Student: The target is an archaeal DUF2203 domain-containing protein, and the site is a mostly helical surface with both hydrophobic and charged side chains.

Its sequence is: MFSYFTVANANEALPKVIEKYKALKKQKLEVERLEAKLNSQMSISFNLAEYAAIKRELNSAVTKFYQAVEDLENTGVVLKSLEEGLLDFPSKRFDDEVWLCWKEGETEIKFWHEKDVGFMGRKPLSVSDESLV

The starting minibinder, 79 residues long, is: LVEELAYLIEKDEKYMKFLADYIKKYEKDGGMKKDVALARELIQESKAFIADLKAAKKKFGEKEAISTGDEAALAALLK

Backbone model:
């Protein structure tokens, strides 16, 4: 499903988008926990049955992780960087496609950038910029 | 995400090598027959899992290239 966000409807969607982003981060941490658990099991009094249980749990957690990415992106946003906490909302400025830019920790959409420019080139929304409404 | 999936694939290949070494060490030990069979089963599960990860990596790699504008840059380069 493809759609463009206005600033208004991006801000309306943002609480749910943040909720899904947090769930994704939690799932990433679960993968990391299970990786550590598996590595620990491999280094002491090794038990293959315990290894198998943990490995299968890890496989499931990894699958849930990239499914959580799909769930997040099904809201219409694009995950630009999980490490840096960056999401882009596809939008239009006049007739041009642009990104409304969100970084983890932000509680409202305040920035945008051109499609060929990254996060470092993002620009603040103007109070009078009606093209993004 | 592509980098994370690549890391996970590489990691799982190392787990398979560990299991392969385990099988090699114990495959002729009749007392370890059940464990060797489990290790073989886990290797087959890992092969299927790596295939799934590679498919996901390809899918998300295509989405990331589009979302970064790489398509436009590639088109300009091909001129």
């Amino acid at each position: 499903m493809f759609s463009y966000f206005t600033v208004a409807n991006a801000n309306e969607a943002l609480p749910k988008v943040i909720e899904k982003y947090k769930a994704l981060k939690k799932q990433k941490l679960e993968v990391e926990r299970l990786e550590a658990k598996l590595n620990s099991q491999m280094s002491i009094s090794f038990n293959l049955a315990e290894y198998a249980a943990i490995k299968r749990e890890l496989n499931s957690a990894v699958t849930k992780f990239y499914q959580a990415v799909e769930d997040l992106e099904n809201t219409g946003v694009v995950l630009k960087s999980l490490e840096e906490g960056l999401l882009d909302f596809p939008s239009k400025r006049f007739d041009d496609e642009v990104w409304l830019c969100w970084k983890e920790g932000e509680t409202e959409i305040k920035f945008w950038h051109e499609k060929d420019v990254g996060f470092m080139g993002r620009k603040p929304l103007s109070v009078s910029d009606e093209s993004l409404v | 995400l592509v980098e994370e999936l690549a890391y996970l694939i590489e990691k799982d290949e190392k787990y398979m090598k560990f299991l392969a070494d385990y099988i090699k060490k114990y495959e002729k030990d009749g007392g370890m027959k059940k464990d060797v069979a489990l290790a073989r089963e886990l290797i087959q599960e890992s092969k299927a899992f790596i295939a799934d990860l590679k498919a996901a990596k390809k899918k998300f790699g295509e989405k990331e290239a589009i979302s970064t504008g790489d398509e436009a840059a590639l088109a300009a380069l091909l001129k």

How are edits judged?

Tutor: Each is compared with the incumbent, the best design so far. All structures and effects on binding here come from computation, not experiment.

Student: What happens with lysine in place of Glu4, in the binder's first helix, and phenylalanine in place of Ser46, in its second?

Tutor: Predicted affinity decreases sharply, so both are dropped. Glu4 forms a salt bridge with target Lys28 and rests against target Phe65, while lysine hardly reaches either. Phe46 gains contact with target Lys55. Placing a positive charge near another plausibly hurts, though neither edit is isolated.

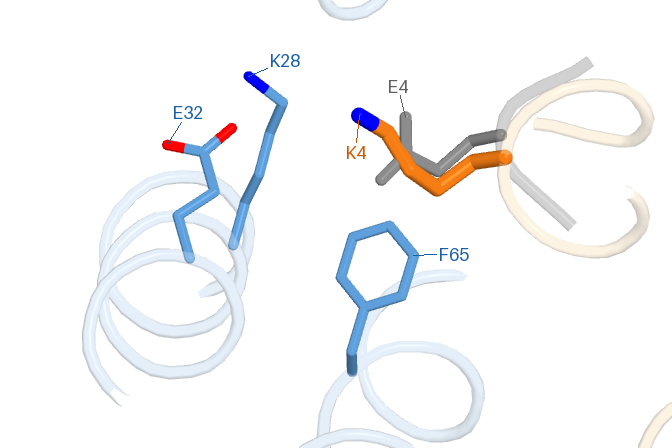
Lysine in place of Glu4 near target Lys28 and Phe65, with the old side chain gray, the new one orange and target residues blue. These views use one predicted model apiece and draw its polar contacts as dashes; the description keeps to bonds found in a majority of the models.

Student: And arginine in place of Leu19 with threonine in place of Tyr22?

Tutor: That design is predicted to bind far worse. Leu19 lies against target Tyr51, and Tyr22 covers target Phe46 and Leu48. Arginine only grazes this hydrophobic patch and threonine makes no lasting contact, suggesting that it needs nonpolar bulk.

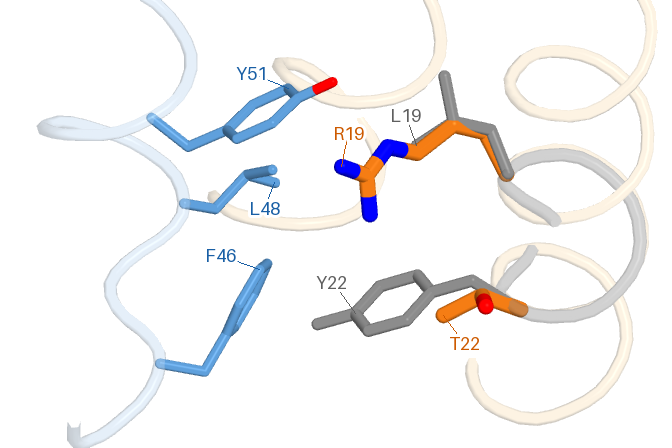
Arginine in place of Leu19 and threonine in place of Tyr22 near target Phe46, Leu48 and Tyr51, with the old binder overlaid on the new pose.

Student: What about tryptophan in place of Phe60, in the second helix?

Tutor: Computed binding is about the same, and the incumbent stays. The larger ring keeps target Val69 and Glu70 and trades Tyr66 for Glu73, apparently an even exchange.

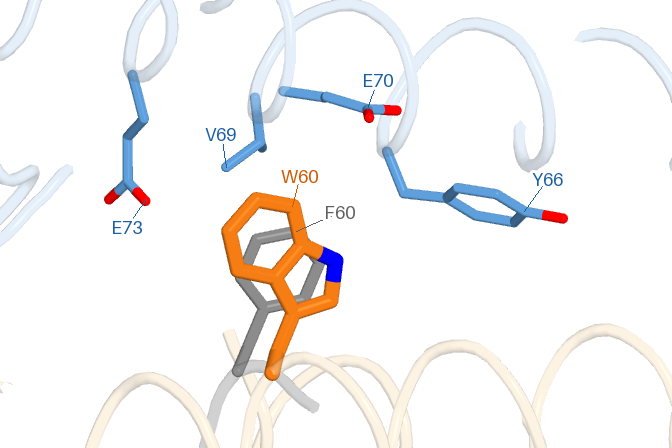
Tryptophan in place of Phe60, with target Tyr66, Val69, Glu70 and Glu73.

Student: The next step has lysine in place of Leu42 and isoleucine in place of Phe60.

Tutor: The predicted effect is negative. Lys42 keeps target Ala52 but loses Tyr51, while Ile60 keeps target Tyr66 but loses Val69 and Glu70. Both positions pack less extensively, so either could be responsible.

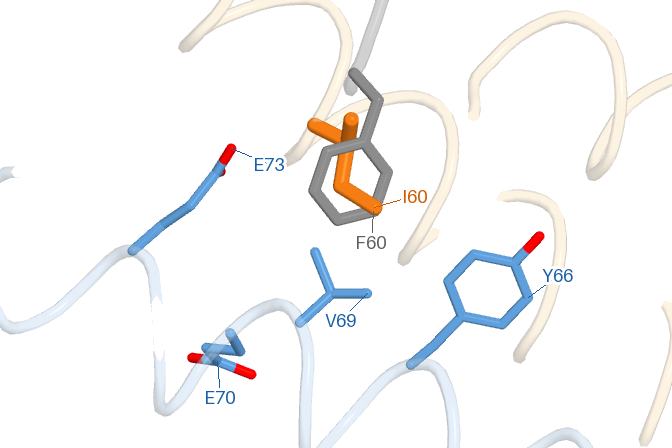
Isoleucine in place of Phe60, with target Tyr66, Val69 and Glu70.

Student: How about phenylalanine in place of Tyr15 and tryptophan in place of Glu41?

Tutor: Computed binding goes down. Without its hydroxyl, residue 15 loses a hydrogen bond to target Asn39, and its ring leaves target Leu38 and Met42 for Tyr51. Trp41 leans on target Arg56 but cannot reproduce glutamate's salt bridge. Both losses may matter.

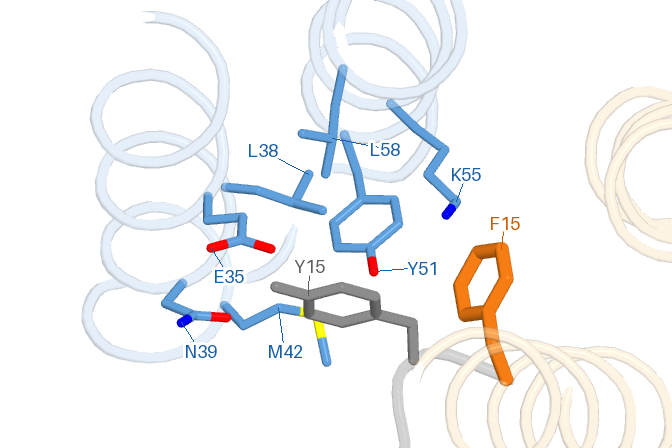
Phenylalanine in place of Tyr15, with target Leu38, Asn39, Met42 and Tyr51.

Student: And serine in place of Phe49 with phenylalanine in place of Leu53?

Tutor: The predicted effect is strongly negative. Phe49 covers target Asn59 and Val62, whereas the small serine scarcely reaches Asn59. Phe53 retains target Tyr66 and adds Val62, but shifting the ring one helical turn along seems a poor substitute.

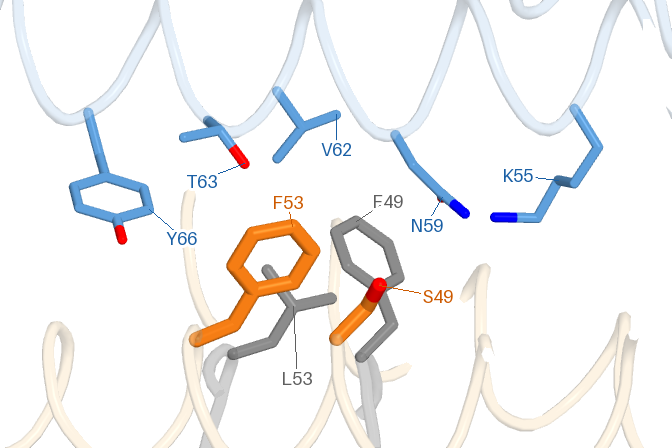
Serine in place of Phe49 and phenylalanine in place of Leu53, with target Asn59, Val62 and Tyr66.

Student: What of glycine in place of Ala39 and tyrosine in place of Phe49?

Tutor: Predicted affinity hardly moves, so the start remains the incumbent. Tyrosine covers target Asn59 and Val62 as phenylalanine does, and residue 39 only brushes target Leu48 either way.

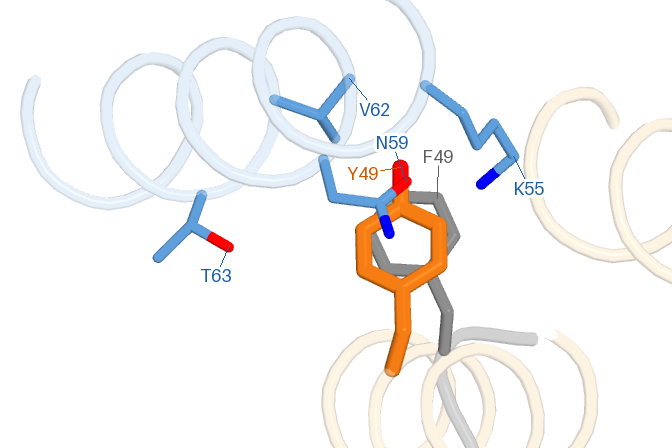
Tyrosine in place of Phe49, with target Asn59 and Val62.

Student: Next comes asparagine in place of Asp35 with histidine in place of Lys59.

Tutor: This is predicted to bind better and becomes the incumbent. Residue 59 trades its salt bridge with target Glu70 for a hydrogen bond, and binder Lys63 now pairs with Glu70 as well as target Glu73. That rearrangement may help. Residue 35 still only skims target Leu48, though its contribution cannot be excluded.

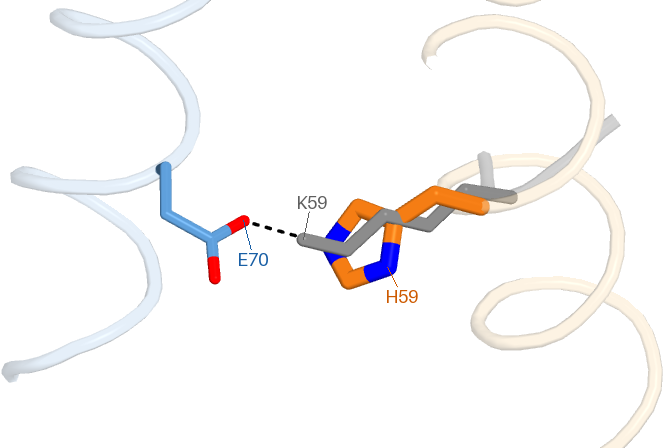
Histidine in place of Lys59, with target Glu70.

Student: What does lysine in place of Phe60 do?

Tutor: Predicted affinity decreases. Lysine forms a salt bridge with target Glu70 but gives up the ring's packing against target Tyr66 and Val69, and binder Ala56 also loses Tyr66. Covering that surface appears more valuable than another charge pair.

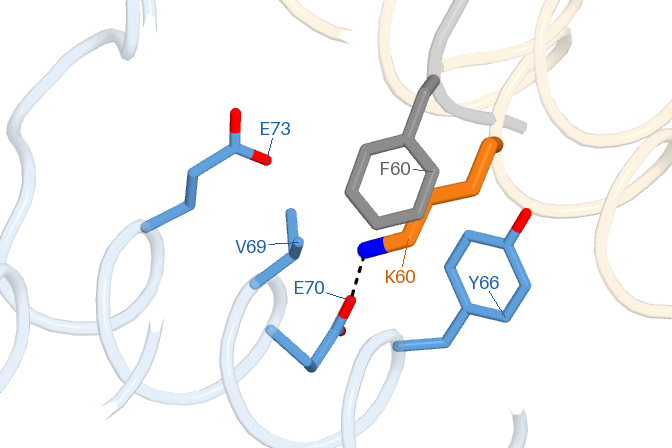
Lysine in place of Phe60, with target Tyr66, Val69 and Glu70.

Student: And tyrosine in place of Leu19 with aspartate in place of Glu45?

Tutor: The predicted effect is neutral, so neither is kept. Tyr19 still lies against target Tyr51 and adds a hydrogen bond to it, and the shorter acid still reaches target Arg56. Packing lost elsewhere, including binder Leu8 against target Val62, may offset the new bond.

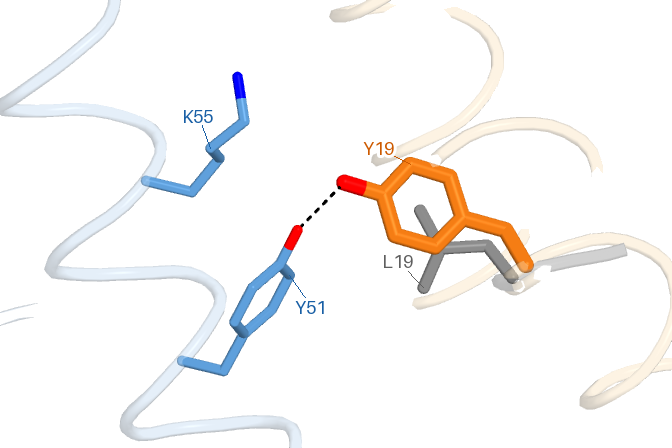
Tyrosine in place of Leu19 near target Tyr51 and Lys55, with the old binder overlaid on the new pose.

Student: How do lysine in place of Tyr7 and asparagine in place of Phe60 fare?

Tutor: Computed binding goes down. Residue 7 has only a faint contact with target Glu35 to lose. Asn60 forfeits the ring's packing, and binder His59 and Lys63 lose their bonds to target Glu70, making position 60 the likelier cause.

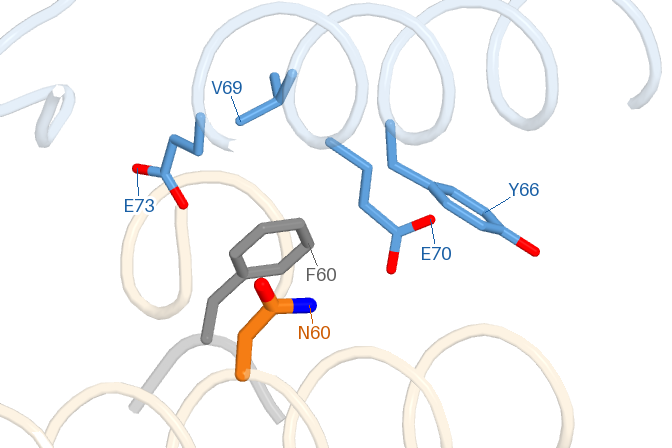
Asparagine in place of Phe60, with target Tyr66, Val69, Glu70 and Glu73.

Student: What about isoleucine in place of Phe18 and tryptophan in place of Tyr22?

Tutor: Predicted affinity stays level, and the incumbent holds. Residue 18 still meets target Met42 and Phe46, and residue 22 still meets target Phe46 and Leu48. This patch seems to accept different hydrophobic shapes.

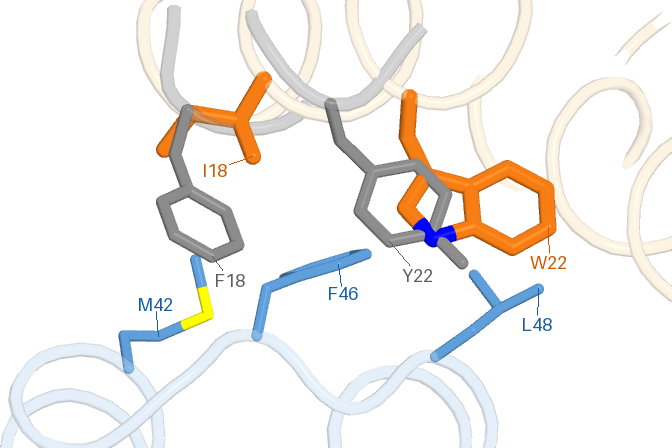
Isoleucine in place of Phe18 and tryptophan in place of Tyr22, with target Met42, Phe46 and Leu48.

Student: And histidine in place of Tyr7 with glutamate in place of Lys63?

Tutor: That variant is predicted to bind worse. Lys63 bridges target Glu70 and Glu73, whereas glutamate puts a negative charge beside both. Repulsion probably matters more than residue 7 losing its marginal contact.

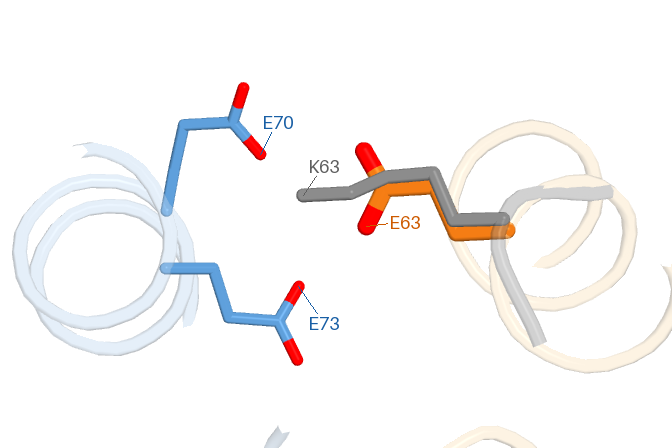
Glutamate in place of Lys63, with target Glu70 and Glu73.

Student: The next step has valine in place of Phe18 and histidine in place of Phe49.

Tutor: Computed binding is essentially unchanged, and neither carries forward. Valine keeps target Met42 but loses Phe46. Histidine preserves packing against target Asn59 and Val62, suggesting that even a polar ring serves here.

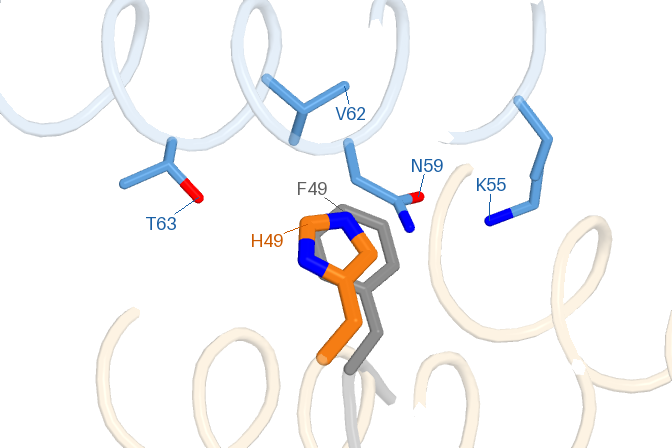
Histidine in place of Phe49, with target Asn59 and Val62.

Student: What about tyrosine in place of Leu53 alone?

Tutor: The predicted effect is negative. Residue 53 shifts from target Tyr66 to Val62, while binder Phe49 loses Val62, Ala56 loses Tyr66, and His59 loses its hydrogen bond to target Glu70. The ring may be too bulky for its neighbours.

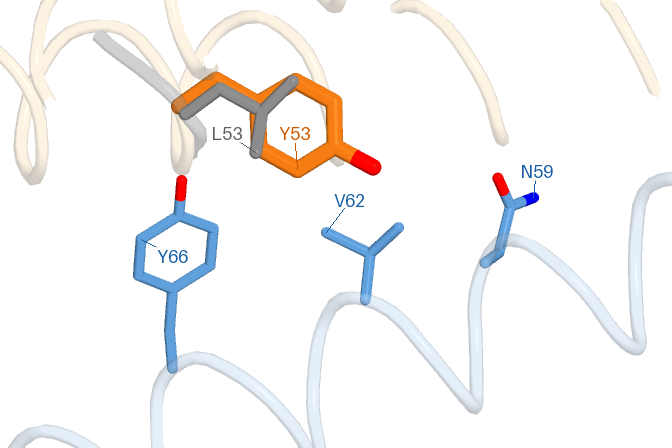
Tyrosine in place of Leu53, with target Val62 and Tyr66.

Student: And arginine in place of Tyr15 with isoleucine in place of Leu19?

Tutor: Predicted affinity increases, and both edits enter the incumbent. Arginine's long chain keeps the packing against target Leu38 and Lys55, though not Met42, and its charged tip pairs with target Glu35. Isoleucine meets target Tyr51 as leucine does. The salt bridge is a tempting explanation, but this step cannot separate the edits.

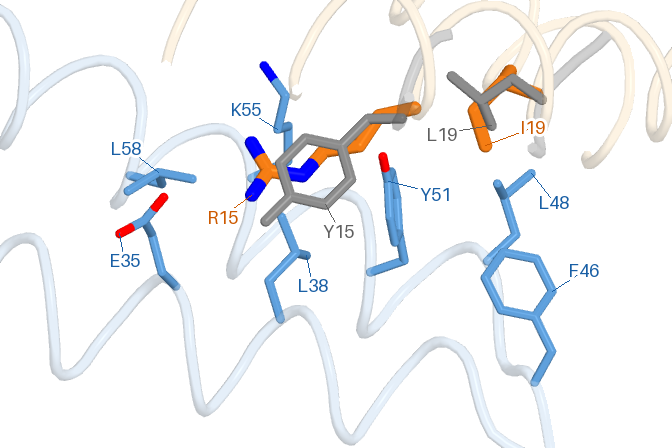
Arginine in place of Tyr15 and isoleucine in place of Leu19, with target Glu35, Leu38, Tyr51 and Lys55.

Student: What does tyrosine in place of Glu4 do?

Tutor: Computed binding goes up, giving a new incumbent. In the previous one, Glu4 rests against target Lys28 and Phe65 without its original salt bridge. Tyrosine meets the same pair, probably offering a broader packing surface, and binder Tyr7 settles against target Glu35.

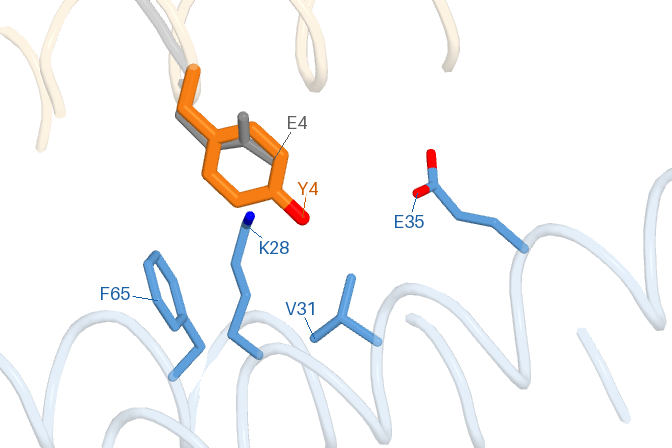
Tyrosine in place of Glu4, with target Lys28, Glu35 and Phe65.

Student: How about aspartate in place of Arg15 and tyrosine in place of His59?

Tutor: Predicted affinity decreases. Tyr59 preserves histidine's contacts with target Glu70, so suspicion falls on Asp15. This short acid gains a hydrogen bond to target Tyr51 but loses the bridge to target Glu35 and the packing against Leu38 and Lys55.

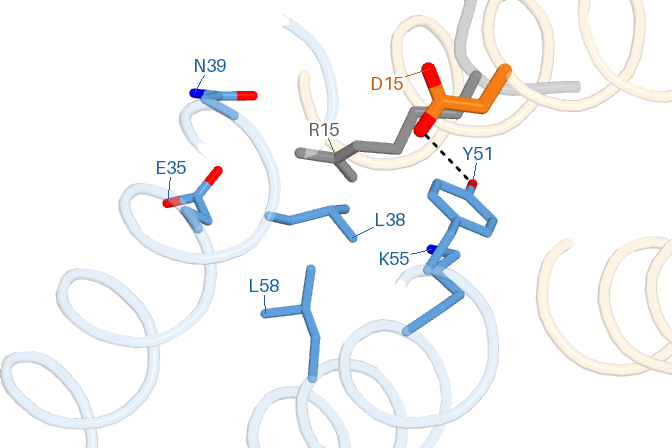
Aspartate in place of Arg15, with target Glu35, Leu38, Tyr51 and Lys55.

Student: And tyrosine in place of Arg15 with glutamine in place of Lys79?

Tutor: It is predicted to bind about equally well, so the incumbent stays. Tyr15 exchanges the salt bridge for packing against target Met42 and a hydrogen bond to target Asn39. Residue 79, at the binder's tip, has no stable contact either way. Arginine thus seems dispensable, and Ile19 may have contributed to the earlier gain, although its contacts do not show how.

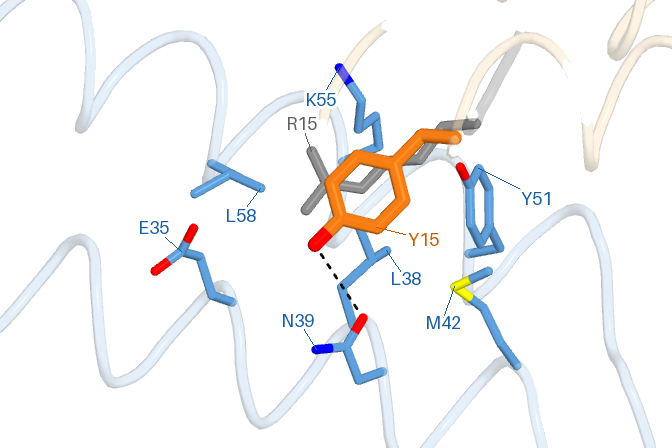
Tyrosine in place of Arg15, with target Glu35, Leu38, Asn39 and Met42.

Student: Which design is best overall?

Tutor: The one carrying Tyr4, Arg15, Ile19, Asn35 and His59, which is predicted to bind far better than the start.

Its sequence is: LVEYLAYLIEKDEKRMKFIADYIKKYEKDGGMKKNVALARELIQESKAFIADLKAAKKHFGEKEAISTGDEAALAALLK

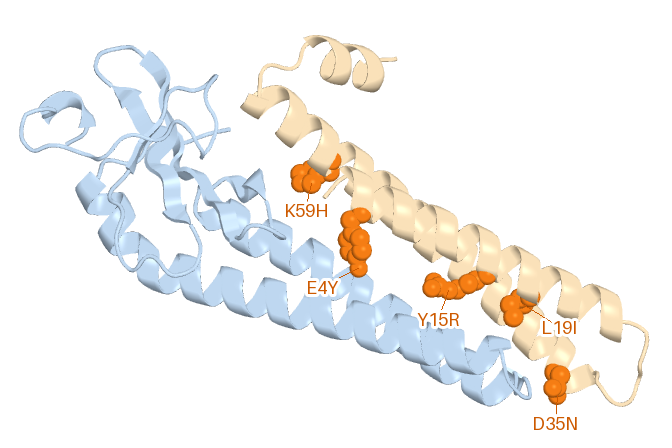
The final complex, with the target pale blue, the binder pale orange and side chains that differ from the start as orange spheres.

Student: So what does this target want from a binder?

Tutor: Along the binder's first helix, the predictions favor tyrosine at 4, against target Lys28 and Phe65, and a large side chain with a polar tip at 15, either arginine or tyrosine. Hydrophobic residues at 18 and 19 and an aromatic one at 22 suit the target's Met42, Phe46, Leu48 and Tyr51.

Along the second helix, they favor leucine at 42 and 53, a ring at 49 over target Val62, and a large aromatic at 60 over target Val69. Histidine at 59 and lysine at 63 complement the target's acidic Glu70 and Glu73. Binder acids at 12, 41 and 45 pair with target Lys55 and Arg56, though none is tested alone.

The predictions argue against putting like charges together, replacing packed hydrophobic residues with small polar or charged ones, and adding bulk at 53. The evidence is firmest at 4, 53 and 60, where single edits isolate the effect.